The target was dephospho-CoA kinase from Mycoplasmopsis agassizii.

Target sequence: MKAITGKAFSGKSYFANQLRDLGFKVLVGDEFYKSDYMANQPSYNAIKSQLGSEFVTETEVDRQKLRDWILVDLNNLDKLSKVVHPFFYEHLKSNYYDFVEIADINNKNFNFFELFSNIYVLNVNDQQRQKHIKNRNVNKSQIELFKAINRASSSKNVVNISYEERQNPEFLKQFLKK

Starting minibinder sequence: QRFRSRREFYRYLYRIFGNDADLQYAFSIFFDILNGIVFPDYDDDDGDDDYDFGDFDYEEFLAFAMKVVERRRAQQ

Predicted starting complex, target first:
Amino acid sequence: MKAITGKAFSGKSYFANQLRDLGFKVLVGDEFYKSDYMANQPSYNAIKSQLGSEFVTETEVDRQKLRDWILVDLNNLDKLSKVVHPFFYEHLKSNYYDFVEIADINNKNFNFFELFSNIYVLNVNDQQRQKHIKNRNVNKSQIELFKAINRASSSKNVVNISYEERQNPEFLKQFLKK
Amino acid sequence: QRFRSRREFYRYLYRIFGNDADLQYAFSIFFDILNGIVFPDYDDDDGDDDYDFGDFDYEEFLAFAMKVVERRRAQQ
Repeated sequence: MKAITGKAFSGKSYFANQLRDLGFKVLVGDEFYKSDYMANQPSYNAIKSQLGSEFVTETEVDRQKLRDWILVDLNNLDKLSKVVHPFFYEHLKSNYYDFVEIADINNKNFNFFELFSNIYVLNVNDQQRQKHIKNRNVNKSQIELFKAINRASSSKNVVNISYEERQNPEFLKQFLKK
Repeated sequence: QRFRSRREFYRYLYRIFGNDADLQYAFSIFFDILNGIVFPDYDDDDGDDDYDFGDFDYEEFLAFAMKVVERRRAQQ
């Protein structure tokens, strides 16, 4: 399996959908949790039993109540993550995808890196952000993310993909040759 | 408040938070950790204009992110 990751607004979902449109089996965005948060699914059941029935409706997990609960105590985010991330991790172990879009690949509780042979880190569009947002810390954050993934990864093939190279009409063809 | 694009929303976040450390903390919590588990329908697209956030409620996100930043500051 190959991972597509990067900071917010890096175009992970756009790229993952391009690959799906070419016929690859791709897990995109929050599709796992959309399904697994439905009644009687593993994450739904775990939230209901371990955190409380107030966090679910008859049909699905109540995300608004989870948000309110996290605002009471930010440590509740770690509690929620420990409850639901095991099911995402087990889903990826038990199911084959050609590509997986994953935002939190550097998760502290689970070694997601071991699931992937290749990790593609998409860069944000710095040129457009520089025109409208005069803030150099976005560029620094992007570099630090890549370094953190590269240090934590056991994968031999962690690759940074620039916004500029994704704009090349031949990019997908060249990417798929690899 | 309603935004026409992700770029417009991102610019608004920079204006509100007033410093990059707080904004990076909010992004780390919200986009890297919380995506999919407490906020549905975030589609990570780098598109510019006329993008529909779908079911993403950016006002709820903003209220949540501001409270997260406030609690981080109070803990330090």

All structures and outcomes were computed rather than measured, with each effect judged by comparing how the predicted interfaces scored.

The first variant, Ile37Leu/Asp44Gly/Phe64Leu, scored about level with the starting binder, which remained the working design. In the binder's long loop it reshaped a hydrophobic side chain and removed a negative charge, and in helix 3 it replaced an aromatic ring. Neither design could be placed reliably on the target, so there were no contacts to compare.

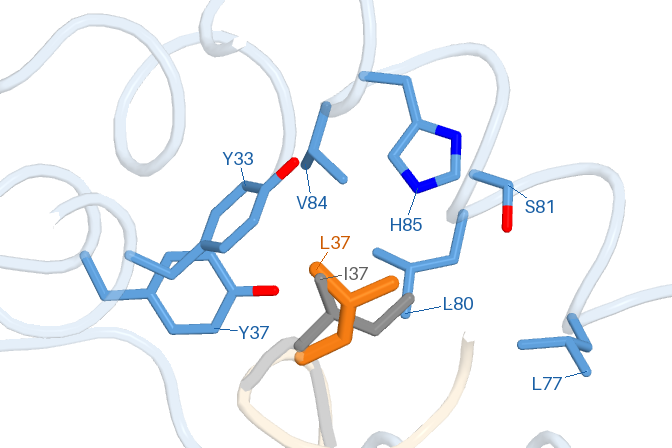
Binder mutation Ile37Leu, with the old side chain in gray, the new one in orange, and target residues including Tyr33, Tyr37, Leu77 and Val84 in blue. Throughout, dashed lines are the polar contacts of just the one model drawn; the discussion ignores those that don't recur across predictions.

Arg6Tyr/Asp45Ser/Arg71Glu scored below the working design. It removed a positive charge from helix 1 and a negative one from the loop, and reversed a charge in helix 3. The binder's position was uncertain before and after, which left the drop unexplained.

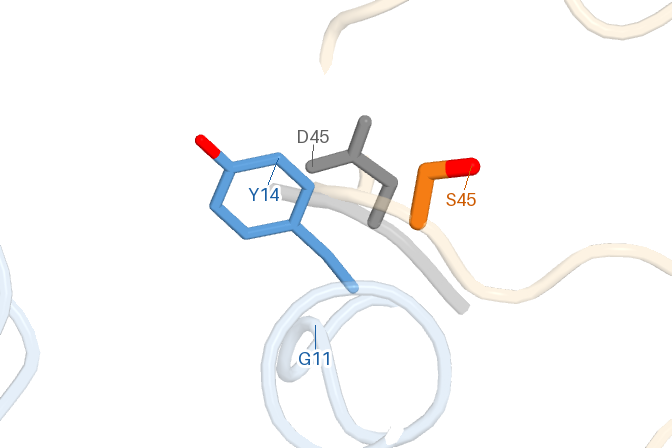
Binder mutation Asp45Ser with target Gly11 and Tyr14.

Pro40Ile made no appreciable difference to the score and was not kept. Replacing proline generally gives a loop more backbone freedom, and isoleucine offers a branched hydrophobic surface, but the binder still had no well-defined place on the target.

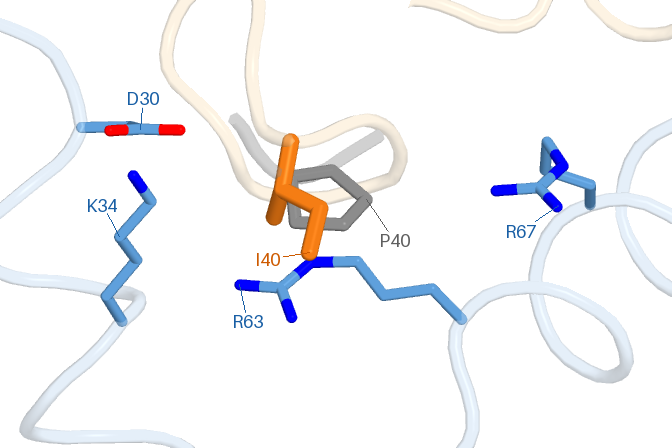
Binder mutation Pro40Ile with target Asp30, Lys34, Arg63 and Arg67.

Tyr14Arg/Gly36Ser/Asp44Gly was predicted to weaken binding and was dropped. It exchanged an aromatic residue in helix 1 for a cation, while the loop lost a glycine at one position and gained one at another. Without a dependable model of either complex, the result could not be traced to any one mutation.

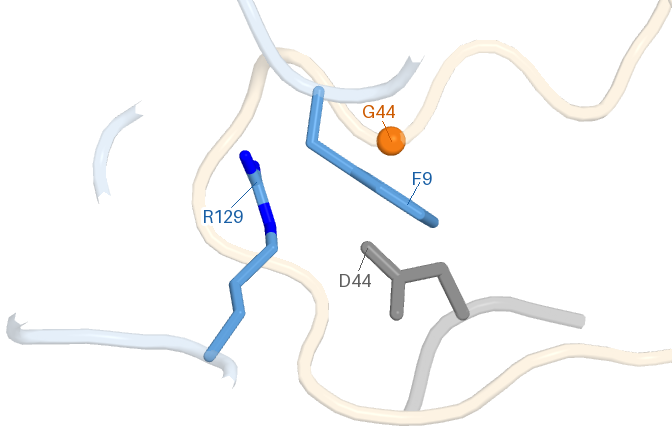
Binder mutation Asp44Gly with target Phe9 and Arg129, the old binder superimposed on the new pose.

With Ile29Ser/Asp48Ile/Lys67Ile, the score stayed roughly where it was, and the starting sequence remained the working design. Helix 2 became more polar, while the loop and helix 3 each traded a charge for a hydrophobic side chain. This redistribution left the binding mode unresolved.

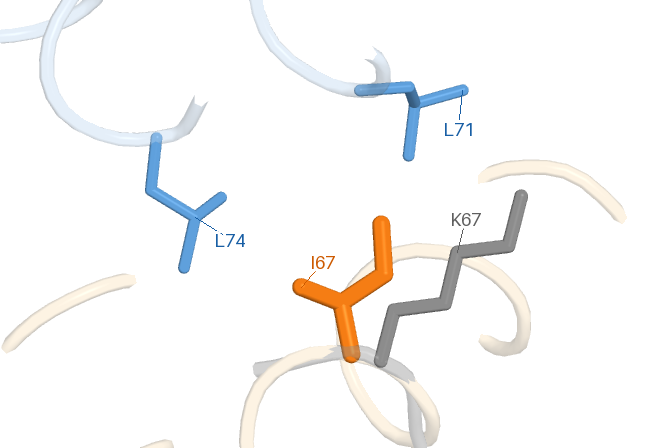
Binder mutation Lys67Ile with target Leu71 and Leu74, the old binder superimposed on the new pose.

Tyr14Phe/Asn35Gln/Phe39Leu scored below the working design. The mutations were fairly conservative: a hydroxyl removed in helix 1, an amide side chain lengthened in helix 2, and an aromatic loop residue made aliphatic. No trustworthy contacts were available to account for the loss.

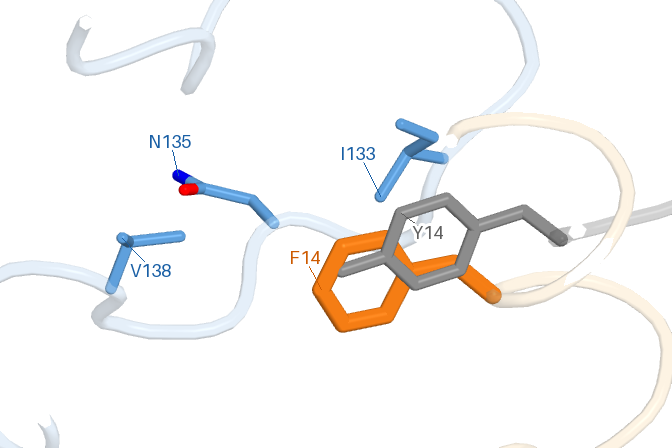
Binder mutation Tyr14Phe with target Ile133, Asn135 and Val138.

Arg11Asp/Asp44Asn/Phe64Leu was predicted to weaken binding and was discarded. It reversed a charge in helix 1, neutralized one in the loop and removed the same helix 3 ring as the first variant. The docking remained too uncertain to suggest a cause.

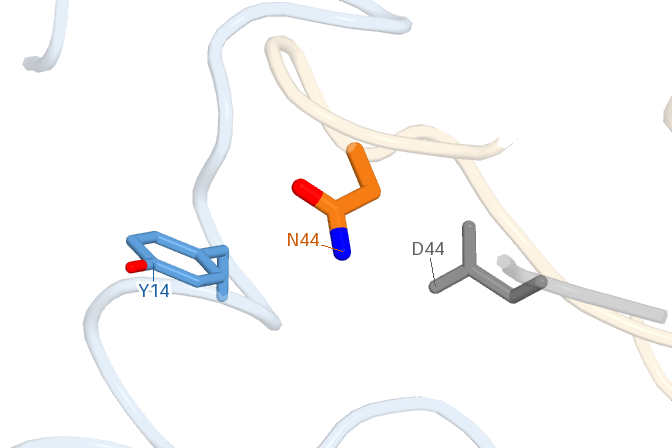
Binder mutation Asp44Asn with target Tyr14, the old binder superimposed on the new pose.

Asp32Tyr/Gly36Ala/Asp45Arg scored below the working design. All three side chains grew, and the binder shed negative charge in both helix 2 and the loop. Whether size or charge mattered was unclear, since neither design settled convincingly against the target.

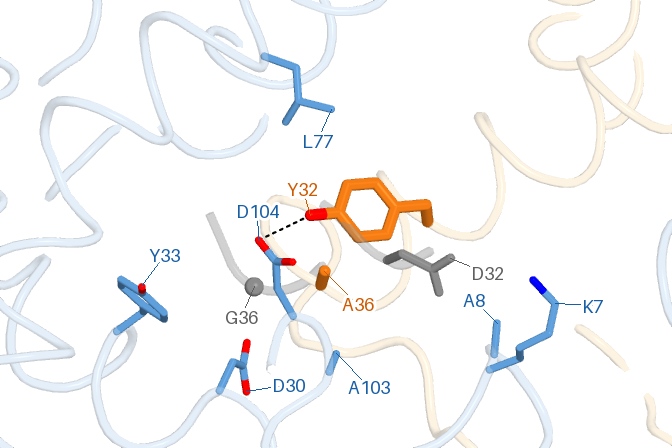
Binder mutations Asp32Tyr/Gly36Ala with target residues including Lys7, Asp30, Tyr33 and Asp104.

For Arg7Tyr/Phe64Leu/Arg71Glu, the prediction was weaker binding, so the working design stayed unchanged. Like the earlier variant containing Arg71Glu, which also scored lower, it paired that helix 3 charge reversal with the loss of a helix 1 arginine. Those positive charges may have been useful, but no reliable structure or single mutation tested the idea.

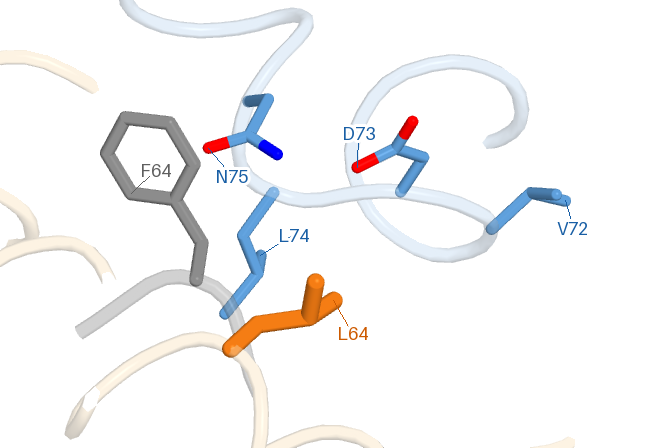
Binder mutation Phe64Leu with target Val72, Asp73, Leu74 and Asn75, the old binder superimposed on the new pose.

Ser28Asp/Ile33Arg/Asp43Glu scored above the starting sequence and became the working design. For the first time, the binder took up a well-defined position. In helix 2, its Asp28 formed a salt bridge with target Lys7, and its Arg33 lay against target Leu77 while pairing with target Asp78. In the loop, binder Glu43 rested on target Ser13. Complementary charges plausibly fixed the orientation of helix 2, with arginine's long side chain suiting a site where a leucine adjoined an acid. The three mutations came together, however, so none could be credited alone.

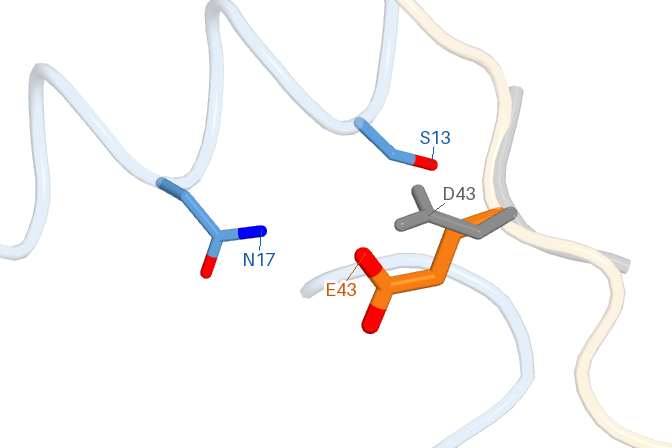
Binder mutation Asp43Glu with target Ser13 and Asn17.

Gly36His was predicted to strengthen binding and was carried forward. The glycine, just past helix 2, had offered only a backbone hydrogen bond to target Arg63. Histidine kept that bond and added packing against target Gly29, Asp30 and Tyr33. Nearby, binder Ile29 reached target Leu77, binder Ile37 reached target Val84, and the backbone of binder Phe39 bonded to target Arg63. In exchange, binder Tyr10, Arg33 and Val38 lost their packing on target Ile133, Leu77 and Leu66, respectively. The benefit could have come from the new side chain's own contacts or from the way the neighboring loop settled.

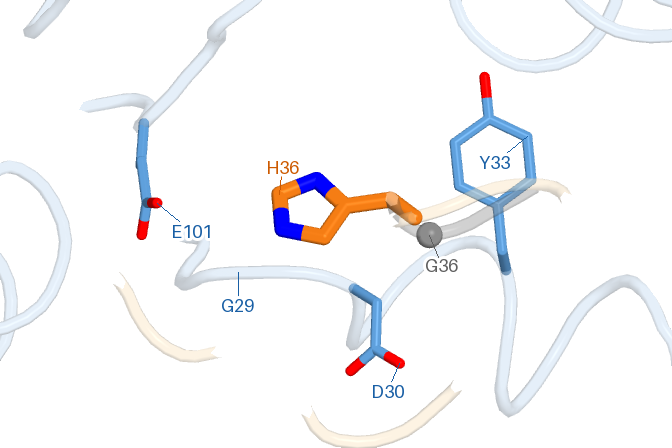
Binder mutation Gly36His with target Gly29, Asp30, Tyr33 and Glu101.

Asp20Asn/Arg33Asn/Phe64Leu scored far below the working design. Beforehand, binder Asp20 in helix 2 had only grazed target Lys134 and Asn137, binder Arg33 had leaned on target Asp104, and binder Phe64 had covered target Arg67, Ile70 and Leu71. Afterwards the binder could no longer be positioned with confidence. Shortening the arginine and removing the aromatic ring seemed the likelier causes, since those residues had been more closely engaged, but this variant did not separate the mutations.

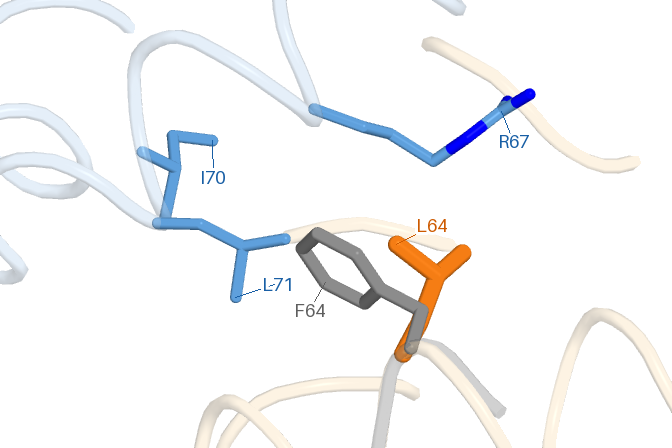
Binder mutation Phe64Leu with target Arg67, Ile70 and Leu71, the variant superimposed on the earlier design's pose.

The loop variant Val38Trp/Phe39Arg/Glu43Leu was predicted to weaken binding and was set aside. Binder Trp38 still touched target Arg67 but lacked the backbone hydrogen bond that valine had made to it. Binder Phe39 had lain against target Arg67 and bonded through its backbone to target Arg63, whereas Arg39 found no lasting partner. Binder Leu43 likewise gave up the contact with target Ser13.

The binder also shifted. Its Asp20, Gln24 and Asp28 gained contacts with target Ile133, Arg129 and Lys7, respectively, while its Phe9, Ile29 and Asp32 lost packing on target Phe9, Leu77 and Lys7. Placing a cation near the target's arginines may have dislodged the loop, although the bulky tryptophan or the lost glutamate could also have contributed.

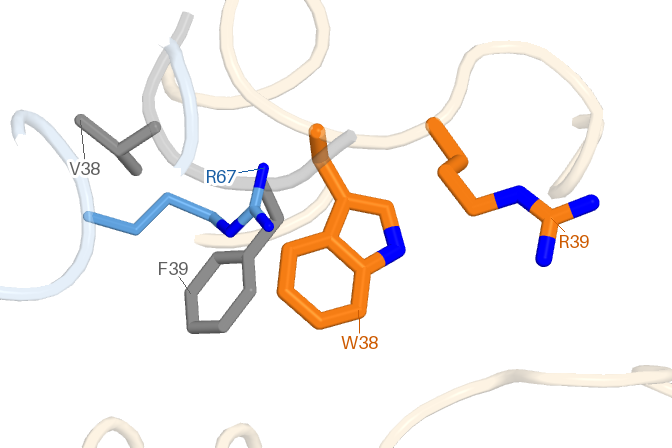
Binder mutations Val38Trp/Phe39Arg with target Arg67, the old binder superimposed on the new pose.

His36Ser scored above the working design and replaced it. Serine only brushed target Tyr33 and Ala103, giving up histidine's closer packing and its backbone bond to target Arg63, so the local contacts did not explain the gain. The binder moved, however: its Arg33 returned to target Leu77, its Leu34 settled against target Arg67, and its Asn35 hydrogen-bonded to that same arginine. Binder Phe9 and Tyr10 came away from target Phe9, and binder Ile29 from target Leu77.

The smaller residue may have let the end of helix 2 seat more favorably. Serine had appeared here before in a lower-scoring variant, but alongside two other mutations and before the binder had a defined position.

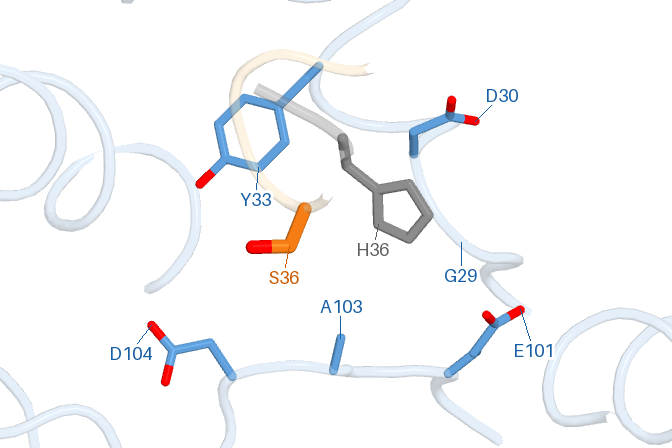
Binder mutation His36Ser with target residues including Asp30, Tyr33, Ala103 and Asp104.

Tyr14Phe/Ile29Thr/Phe30His was predicted to weaken binding greatly and was not adopted. In the working design, binder Tyr14 had rested on target Lys134, while binder Ile29 and Phe30 had made only glancing contact with target Leu77 and Arg67. The variant lost any reliable placement, a large effect for such modest contacts. Making two hydrophobic residues of helix 2 more polar may have disturbed the binder's own packing. A role for the tyrosine hydroxyl also remained possible, as both variants containing Tyr14Phe scored lower.

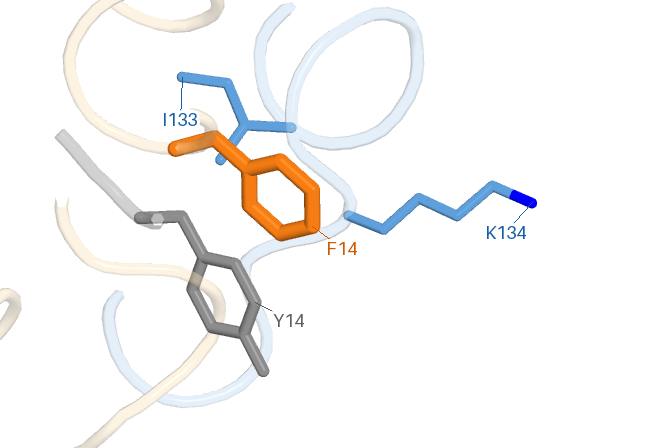
Binder mutation Tyr14Phe with target Ile133 and Lys134.

With Gln24Glu/Asp32Asn/Asp44Pro, predicted binding strengthened, and all three mutations entered the working design. In helix 2, binder Gln24 had touched target Val138, whereas Glu24 formed a salt bridge with target Lys7. Binder Asp32 had lain against that lysine and bonded to the backbone of target Ala8. Its replacement, Asn32, hydrogen-bonded to target Lys12 and the backbone of target Gly6, and packed against target Ala103. Binder Arg33 also gained a salt bridge with target Asp104.

Moving the negative charge along the helix plausibly served target Lys7 while leaving an amide, able to both donate and accept hydrogen bonds, beside the target's backbone. Loop position 44 made no persistent contact before or after, so any contribution from proline was probably indirect.

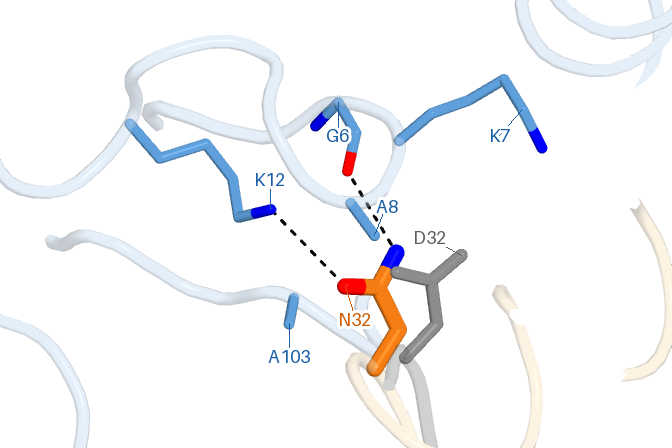
Binder mutation Asp32Asn with target Gly6, Lys7, Ala8, Lys12 and Ala103.

Asp45Pro/Val68Met scored above the working design, and both mutations were kept. Binder Asp45 had lacked a stable partner, but Pro45 packed against target Phe9. The adjacent binder Asp46 gained hydrogen bonds to the backbone of target Ser10, Lys12 and Ser13, using its own backbone for the first of these. In helix 3, binder Met68 touched target Leu74, as valine had. Proline may have supplied a nonpolar face for the aromatic ring while holding the loop in a shape suited to bonding, though a better fit from the longer methionine could not be excluded.

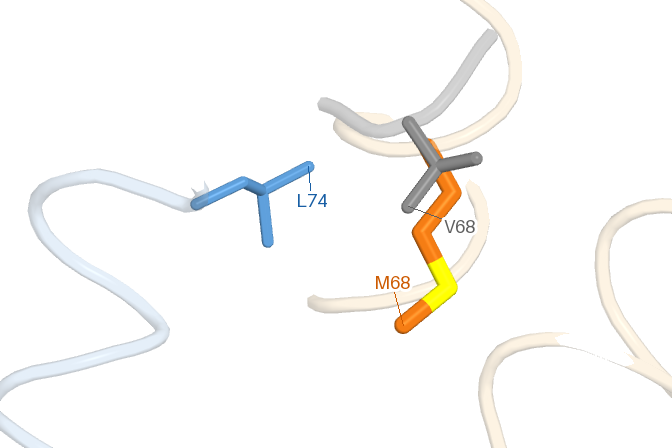
Binder mutation Val68Met with target Leu74.

Tyr10Lys/Pro40Gly scored far below the working design. In helix 1, binder Tyr10 had packed against target His132 and Ile133, and lysine held no consistent contact in its place. Binder position 40 stayed peripheral, skimming target Arg63 and Arg67 as proline and target Asp30 and Arg63 as glycine. As the binder shifted, its Glu24 lost salt bridges with target Lys7 and Arg129, and its Asn35 lost the hydrogen bond to target Arg67. New contacts from binder Ser36 to target Asp30 and Arg63, and from binder Phe39 to target Arg67, did not compensate. The loss of an aromatic anchor, a more flexible loop, or both could have been responsible.

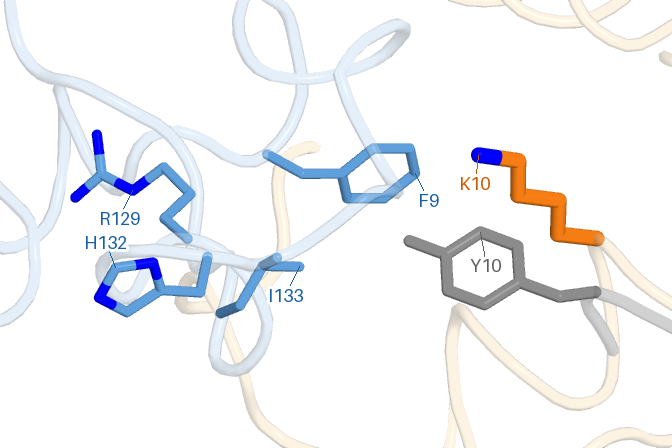
Binder mutation Tyr10Lys with target Phe9, Arg129, His132 and Ile133.

The best design overall was the one reached with Asp45Pro/Val68Met. It carried Gln24Glu/Ser28Asp/Asp32Asn/Ile33Arg/Gly36Ser/Asp43Glu/Asp44Pro/Asp45Pro/Val68Met, scored far above the starting binder and had a confidently predicted interface.

Final sequence: QRFRSRREFYRYLYRIFGNDADLEYAFDIFFNRLNSIVFPDYEPPDGDDDYDFGDFDYEEFLAFAMKMVERRRAQQ

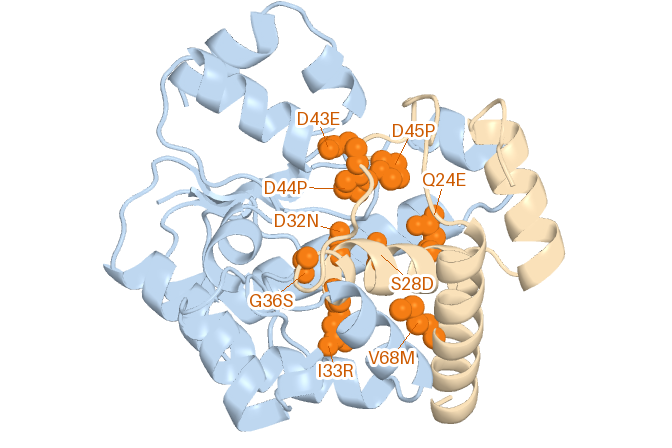
The whole final complex, with the target in pale blue, the binder in pale orange and the side chains that differ from the start as orange spheres.

Against this target, the predictions favored a helix 2 with closely matched charges and polar groups. That meant acids at binder positions 24 and 28 for target Lys7, with the former also reaching target Arg129. It also meant an amide at 32 for target Gly6 and Lys12, an arginine at 33 for target Asp78 and Asp104, and an amide at 35 for target Arg67.

In the loop, a small serine at 36 was preferred to histidine, with hydrophobic residues following it. Binder Ile37 lay among target Tyr33, Leu77, Leu80 and Val84, while binder Val38 and Phe39 combined packing with backbone bonds to target Arg67 and Arg63. Farther along, the favored arrangement had a proline at 45 against target Phe9, an aspartate at 46 bonding to the target backbone from Ser10 to Tyr14, and an acid at 48 paired with target Arg129. The outer helices supplied large packing residues: binder Tyr10 for target His132 and Ile133, and binder Phe64 and Met68 for the target patch formed by Ile70, Leu71 and Leu74.

The predictions disfavored variants that shortened binder Arg33, removed the aromatic rings at 10, 39 or 64, made 29 and 30 polar, or put glycine at 40. Apart from the comparisons at position 36, these preferences rested on grouped mutations and modelled contacts, so they applied more securely to combinations than to any single residue.